Worked Problems in Redesigning a Nanobody Interface

The target is a Cof-type HAD-IIB family hydrolase from Bacteroidota, and the binder is a nanobody.

Target sequence: MIKAIFFDVDGTLLSFRTHRVPDSAVEALQRAREKGVKLFIASGRRKADIDQAHLPDVFDGYVTLNGSRCFLSDGTVVFERFIDREDIETLVAWQQTSQAFPCALVTQEKLHLNFTDENVALLGRQLNLEMPPADDLQEWIAVARSGVSQMLWFISPQQQAEVMAHFSHCRMVRWSPLFGDVIPESAGKDVGIARMVNYLGIRMEDTMAFGDGGNDIAMLHAVGTGVAMGNAAPEVRRAADFVTTPVDEDGIALAFEHFDLL

Starting nanobody, the first reference: QVQLVESGGGLVQAGGSLRLSCAASGITSIINDMAWYRQDPGKQRALVARISRRDRPKYDDSVKGRFTISRDNAKNTVHLQMNSLKPEDTAVYYCNAFIAMERRHYWGQGTQVTVSS

Every structure and every binding effect described here is computed, not measured in an experiment.

Problem: What happens when the reference takes two replacements together, R56E in CDR2 and M101K in CDR3?

Solution: The pair is predicted to destabilize the complex strongly, so the reference stays unchanged. In the reference, the R56 side chain hydrogen-bonds to the backbone of target G224 and lies against target D241, while M101 rests on target T245 and P246. With both replacements, the model finds no reliable placement for the complex. R56E puts a negative charge near the acidic D241, so repulsion is a likely contributor, but the pair cannot show how much each replacement matters.

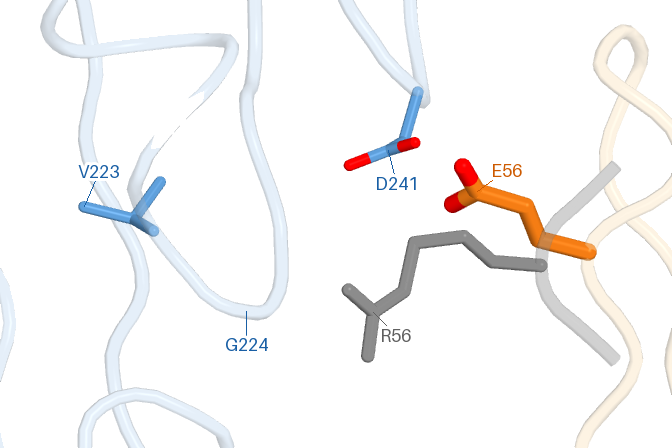
Close-up of R56E, with the old side chain gray, the new one orange and the target's V223, G224 and D241 blue. Only one of the repeated predictions is pictured each time, with dashes for its possible hydrogen bonds; a bond that most other predictions lack is treated as absent in the text.

Problem: What does T28D, a single replacement in CDR1, do to the reference?

Solution: Computed binding goes down, and the reference is kept. Neither T28 nor D28 holds a steady contact with the target. The one recorded change is elsewhere: binder R54 loses its hydrogen bond to the backbone of target L220. The contacts do not explain how a replacement at position 28 would cause that.

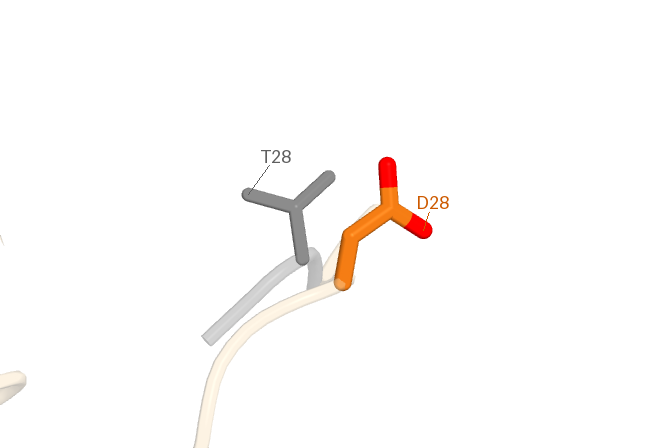
Close-up of T28D, with no target residue near enough to be drawn.

Problem: How does the reference respond to S52A in CDR2?

Solution: The modelled interaction gets weaker, and S52 stays in the reference. S52 hydrogen-bonds to target D241 and sits against it; A52 has no steady target contact. Alanine lacks the hydroxyl group, which probably accounts for part of the loss. Contacts also shift elsewhere: binder R54 leaves target H221, and M101 leaves T245 and P246, while R103 gains contact with T245.

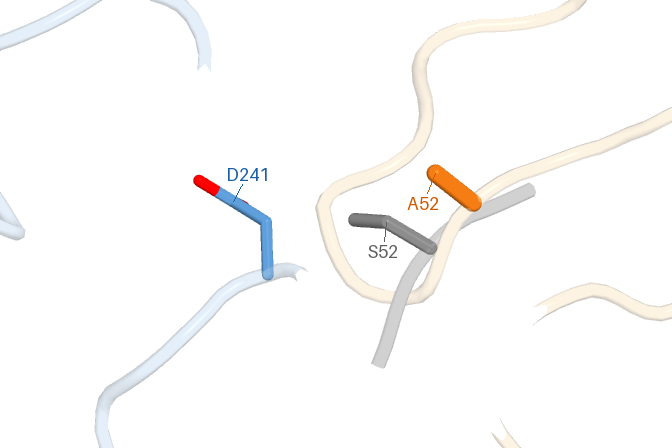
Close-up of S52A beside target residue D241.

Problem: What is the effect of combining N32P in CDR1 with R50H in CDR2?

Solution: Predicted affinity is much lower, and the reference does not change. N32 lies against target F242, and its side chain hydrogen-bonds to the backbone of target V243. R50 makes only slight contact with target H258. The candidate has no dependable modelled pose. Proline has no side-chain amide to replace that of N32, a plausible reason for the loss, though R50H may also contribute.

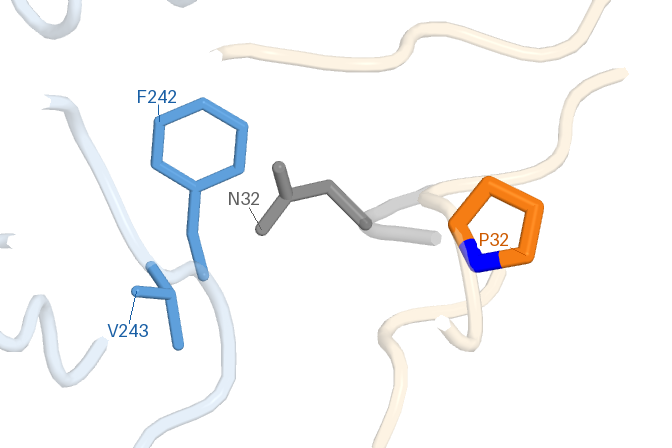
Close-up of N32P, with target residues F242 and V243.

Problem: What if I30E in CDR1 and D55E in CDR2 are introduced together?

Solution: This candidate is predicted to stabilize the complex and becomes the new reference, carrying E30 and E55 forward. I30 sits against target R237 and V243, whereas E30 forms a salt bridge with R237. Opposite charges suit each other here, which may explain the gain. Position 55 has no steady target contact before or after, but its share of the effect remains untested.

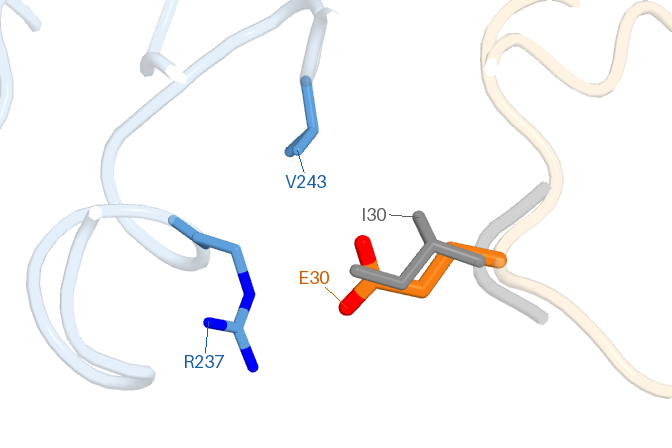
Close-up of I30E, with target residues R237 and V243.

Problem: What do the neighbouring CDR2 replacements R53N and R54L do to this reference?

Solution: Together they are predicted to destabilize the complex severely, so both arginines stay. The R53 side chain hydrogen-bonds to the backbone of target R237, its backbone pairs with that of D241, and it also touches D241, F242 and V243. R54 lies along target H221, A239, A240 and D241. The candidate's pose cannot be trusted. Asparagine is shorter than arginine and uncharged, so it may not reach as R53 does, but the two effects are not separated.

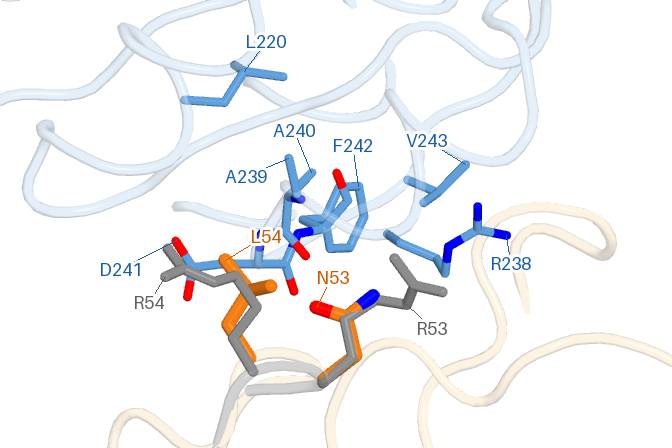
Close-up of R53N and R54L laid onto the earlier design's pose, with target residues L220, R238, A239, A240, D241, F242 and V243.

Problem: How does M101Q, a single replacement in CDR3, compare with the reference?

Solution: Computed binding goes up, and Q101 joins the reference. M101 touches target T245, while Q101 keeps no steady contact; binder R56 also stops resting on target D241. Contacts are lost rather than gained, so they do not explain the improvement.

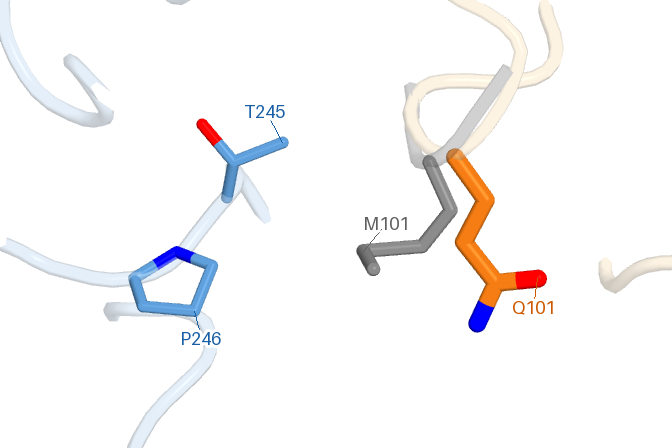
Close-up of M101Q, with target residues T245 and P246.

Problem: What follows from pairing S52Q with R54S, both in CDR2?

Solution: The modelled interaction gets much weaker, and the reference stands. S52 hydrogen-bonds to target D241. R54 forms a salt bridge with D241, hydrogen-bonds to the backbone of A239, and lies against H221, A239, A240 and D241. No reliable pose emerges for the candidate. Serine is too short to cover the area arginine covers, a likely factor, although the bulkier Q52 could also be to blame.

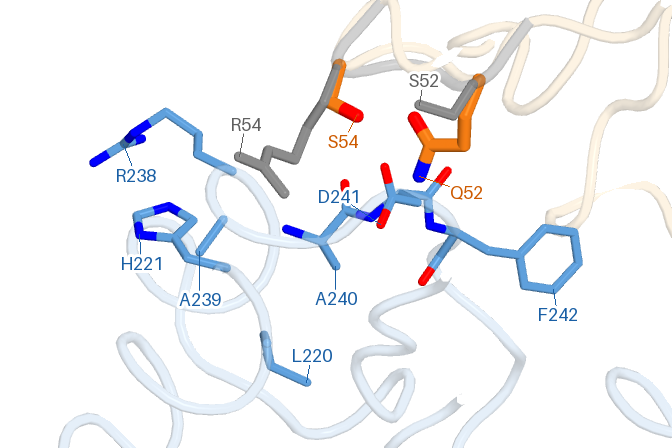
Close-up of S52Q and R54S laid onto the earlier design's pose, with target residues L220, H221, R238, A239, A240, D241 and F242.

Problem: Can the reference take R54H in CDR2 along with R103N in CDR3?

Solution: Predicted affinity is far lower, so neither replacement is kept. H54 hydrogen-bonds to the backbone of target R238 and A240 and touches A239 and A240, but the salt bridge with D241 is gone. N103 still touches target L254 but loses R103's hydrogen bond to the backbone of E249, perhaps because asparagine is shorter. Binder R53 also loses its backbone pairing with D241 and its contact with F242. New contacts from R50 to F259 and from R56 to D241 do not offset this in the prediction.

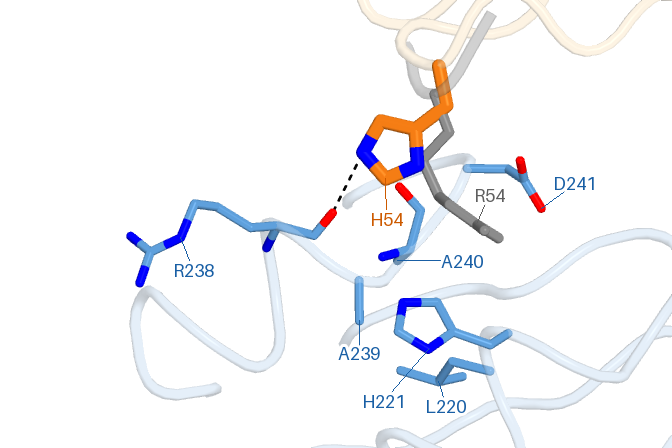
Close-up of R54H, with target residues L220, H221, R238, A239, A240 and D241.

Problem: What happens when D33T in CDR1 is joined to R54S in CDR2?

Solution: The candidate is predicted to destabilize the complex by a wide margin, and the reference holds. D33 hydrogen-bonds to target H258 and rests against it, while R54 makes the contacts with H221, A239, A240 and D241 described above. With both replaced, the model gives no trustworthy pose. Each replacement removes a charge, which may matter, but the pair does not reveal which loss counts for more.

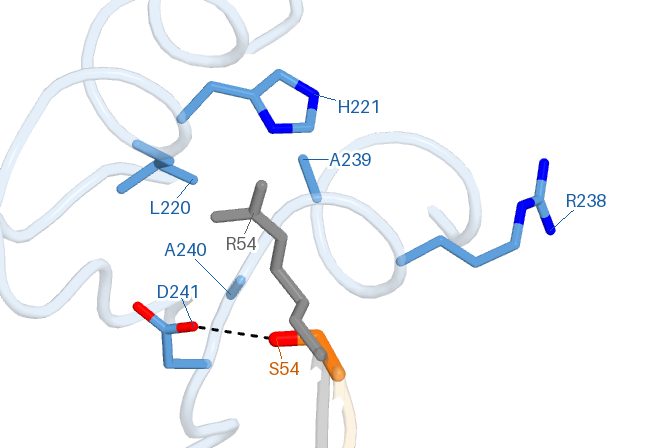
Close-up of R54S, with target residues L220, H221, R238, A239, A240 and D241.

Problem: What does R56T, on its own in CDR2, do?

Solution: Computed binding goes down, and R56 remains in the reference. R56 forms a salt bridge with target D241 and hydrogen-bonds to the backbone of V223. T56 keeps only a hydrogen bond to D241, while binder R54 gains one to H221. Threonine is shorter and has no positive charge to set against D241, which probably explains the loss.

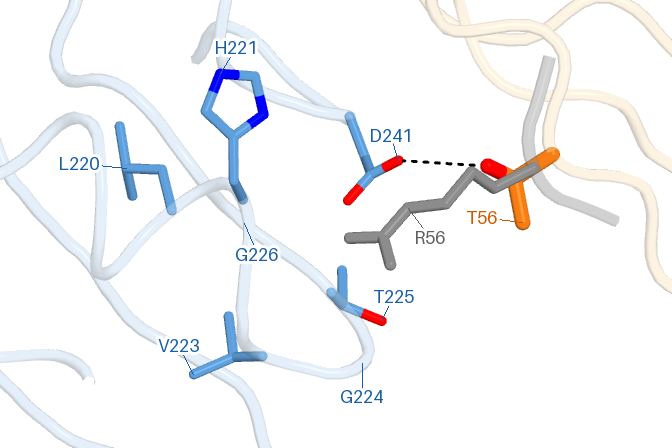
Close-up of R56T, with target residues L220, H221, V223, G224, T225, G226 and D241.

Problem: And D33G, tested alone in CDR1?

Solution: The modelled interaction gets weaker, so D33 stays. Its hydrogen bond to target H258 and its contact with that residue both vanish, and G33 has no steady contact in their place. Glycine has no side chain with which to replace them, the likely reason for the drop.

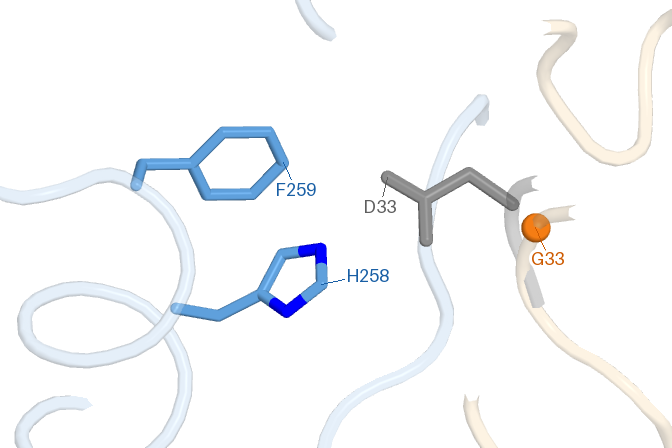
Close-up of D33G, with target residues H258 and F259.

Problem: How does the reference fare with N32S in CDR1 and R54Y in CDR2?

Solution: Predicted affinity falls steeply, and the reference is unchanged. N32 touches target F242 and hydrogen-bonds to the backbone of V243; R54 bridges to D241 and lies over its neighbours. The candidate yields no reliable pose. Tyrosine lacks arginine's positive charge and serine is smaller than asparagine, so either could contribute.

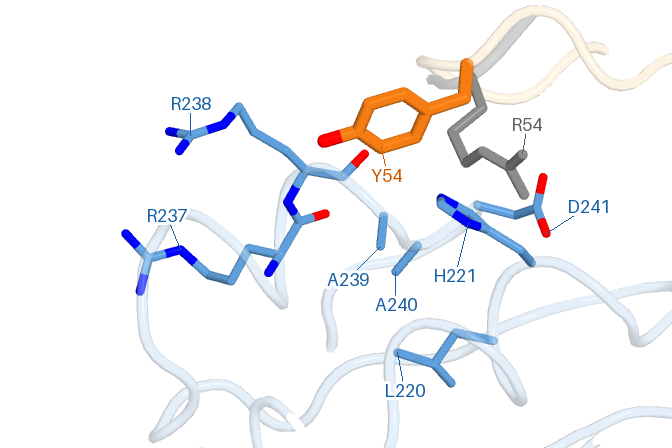
Close-up of R54Y laid onto the earlier design's pose, with target residues L220, H221, R237, R238, A239, A240 and D241.

Problem: What if CDR2 receives S52L and R54P together?

Solution: The pair is predicted to destabilize the complex strongly and is not carried forward. L52 touches target D241 and F259 but loses the hydrogen bond to D241, since its side chain is nonpolar. P54 retains only a slight contact with A240. Binder R53 also leaves F242 and V243. R56 gains contact with D241, and R103 gains a salt bridge with D250, yet the prediction remains much poorer.

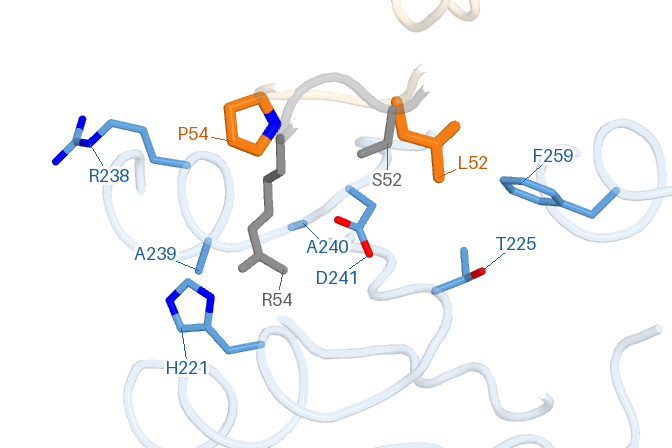
Close-up of S52L and R54P, with target residues H221, T225, R238, A239, A240, D241 and F259.

Problem: What is the result of R54I in CDR2 with H105N in CDR3?

Solution: This candidate is predicted to stabilize the complex and becomes the reference, carrying I54 and N105 forward. I54 gives up R54's salt bridge with target D241, its hydrogen bond to the backbone of A239 and its contact with H221, but still rests on A239, A240 and D241. Binder R53 gains contact with A240. A nonpolar side chain may suit the two alanines. Position 105 makes only slight contact with H258 before and after, though its contribution is not isolated.

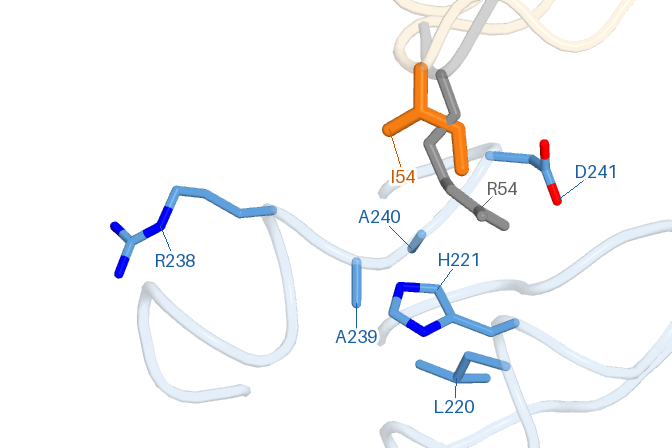
Close-up of R54I, with target residues L220, H221, R238, A239, A240 and D241.

Problem: Does the reference accept N32V in CDR1 and R53F in CDR2?

Solution: Computed binding goes down sharply, so N32 and R53 stay. The R53 side chain now hydrogen-bonds to the backbone of target R237 and A240, and its backbone still pairs with D241. N32 keeps its bond to the backbone of V243. The candidate has no dependable pose. Valine and phenylalanine have nonpolar side chains that cannot make these hydrogen bonds, a probable cause that the pair leaves undivided.

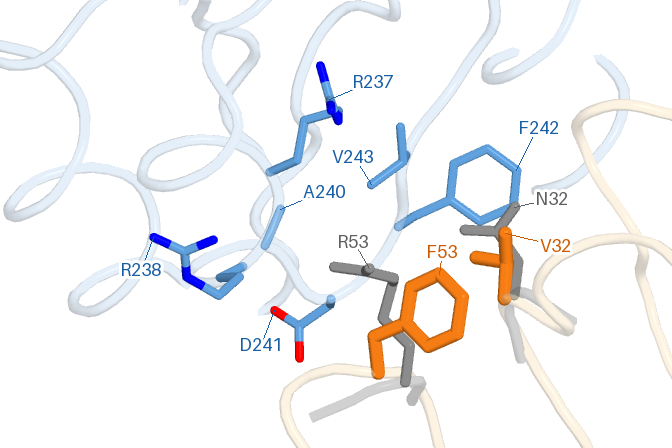
Close-up of N32V and R53F laid onto the earlier design's pose, with target residues R237, R238, A240, D241, F242 and V243.

Problem: What does N32Y do by itself?

Solution: The modelled interaction gets far weaker, and N32 is retained. N32's contact with target F242 and hydrogen bond to the backbone of V243 have no reliable counterpart, because the candidate's pose is uncertain. Tyrosine is much larger and lacks the amide, so it probably cannot take asparagine's place.

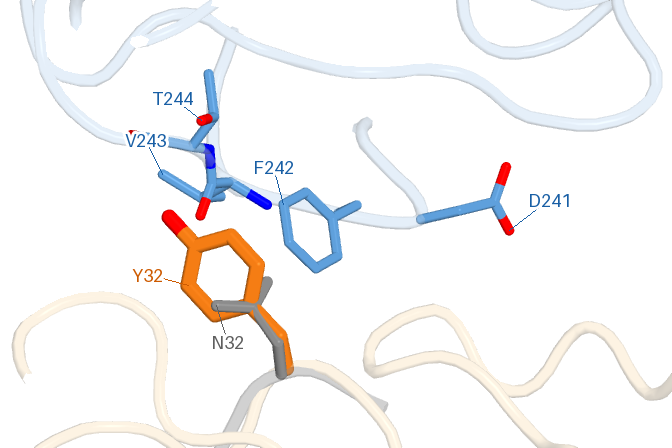
Close-up of N32Y laid onto the earlier design's pose, with target residues D241, F242, V243 and T244.

The last reference is the best design overall. It carries I30E, R54I, D55E, M101Q and H105N, and its predicted affinity is much higher than the starting nanobody's.

Final nanobody: QVQLVESGGGLVQAGGSLRLSCAASGITSEINDMAWYRQDPGKQRALVARISRIERPKYDDSVKGRFTISRDNAKNTVHLQMNSLKPEDTAVYYCNAFIAQERRNYWGQGTQVTVSS

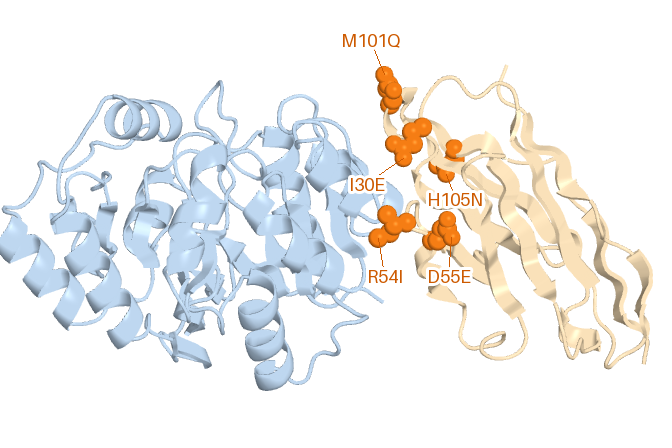
The whole final complex, with the target pale blue, the binder pale orange and the side chains that differ from the start shown as orange spheres.

What does this target want from a binder? The predictions favor a polar CDR1 and CDR2 surface around target D241, F242, V243 and H258. At position 32 they favor asparagine: tyrosine alone causes a large predicted loss, and proline, serine and valine appear only in losing pairs. At 33 they favor an acidic residue facing H258, and at 52 a small side chain with a hydroxyl to meet D241. Position 56 calls for a long, positive side chain beside D241. Arginine also looks valuable at 53 and 103, although replacements there were tried only in pairs.

Position 54 is less clear. Isoleucine beside A239 and A240 belongs to an improved pair, while leucine, serine, histidine, tyrosine and proline all appear in losing ones. Glutamate at 30 may help by facing R237, but it arrived with D55E, and its salt bridge is not among the final design's confident contacts. Glutamine at 101 is favored on its own, for reasons the contacts do not show.

The predictions advise against removing the polar groups at 33 and 52, the positive charge at 56, or the asparagine at 32. They also caution against T28D, even though position 28 has no steady contact with the target.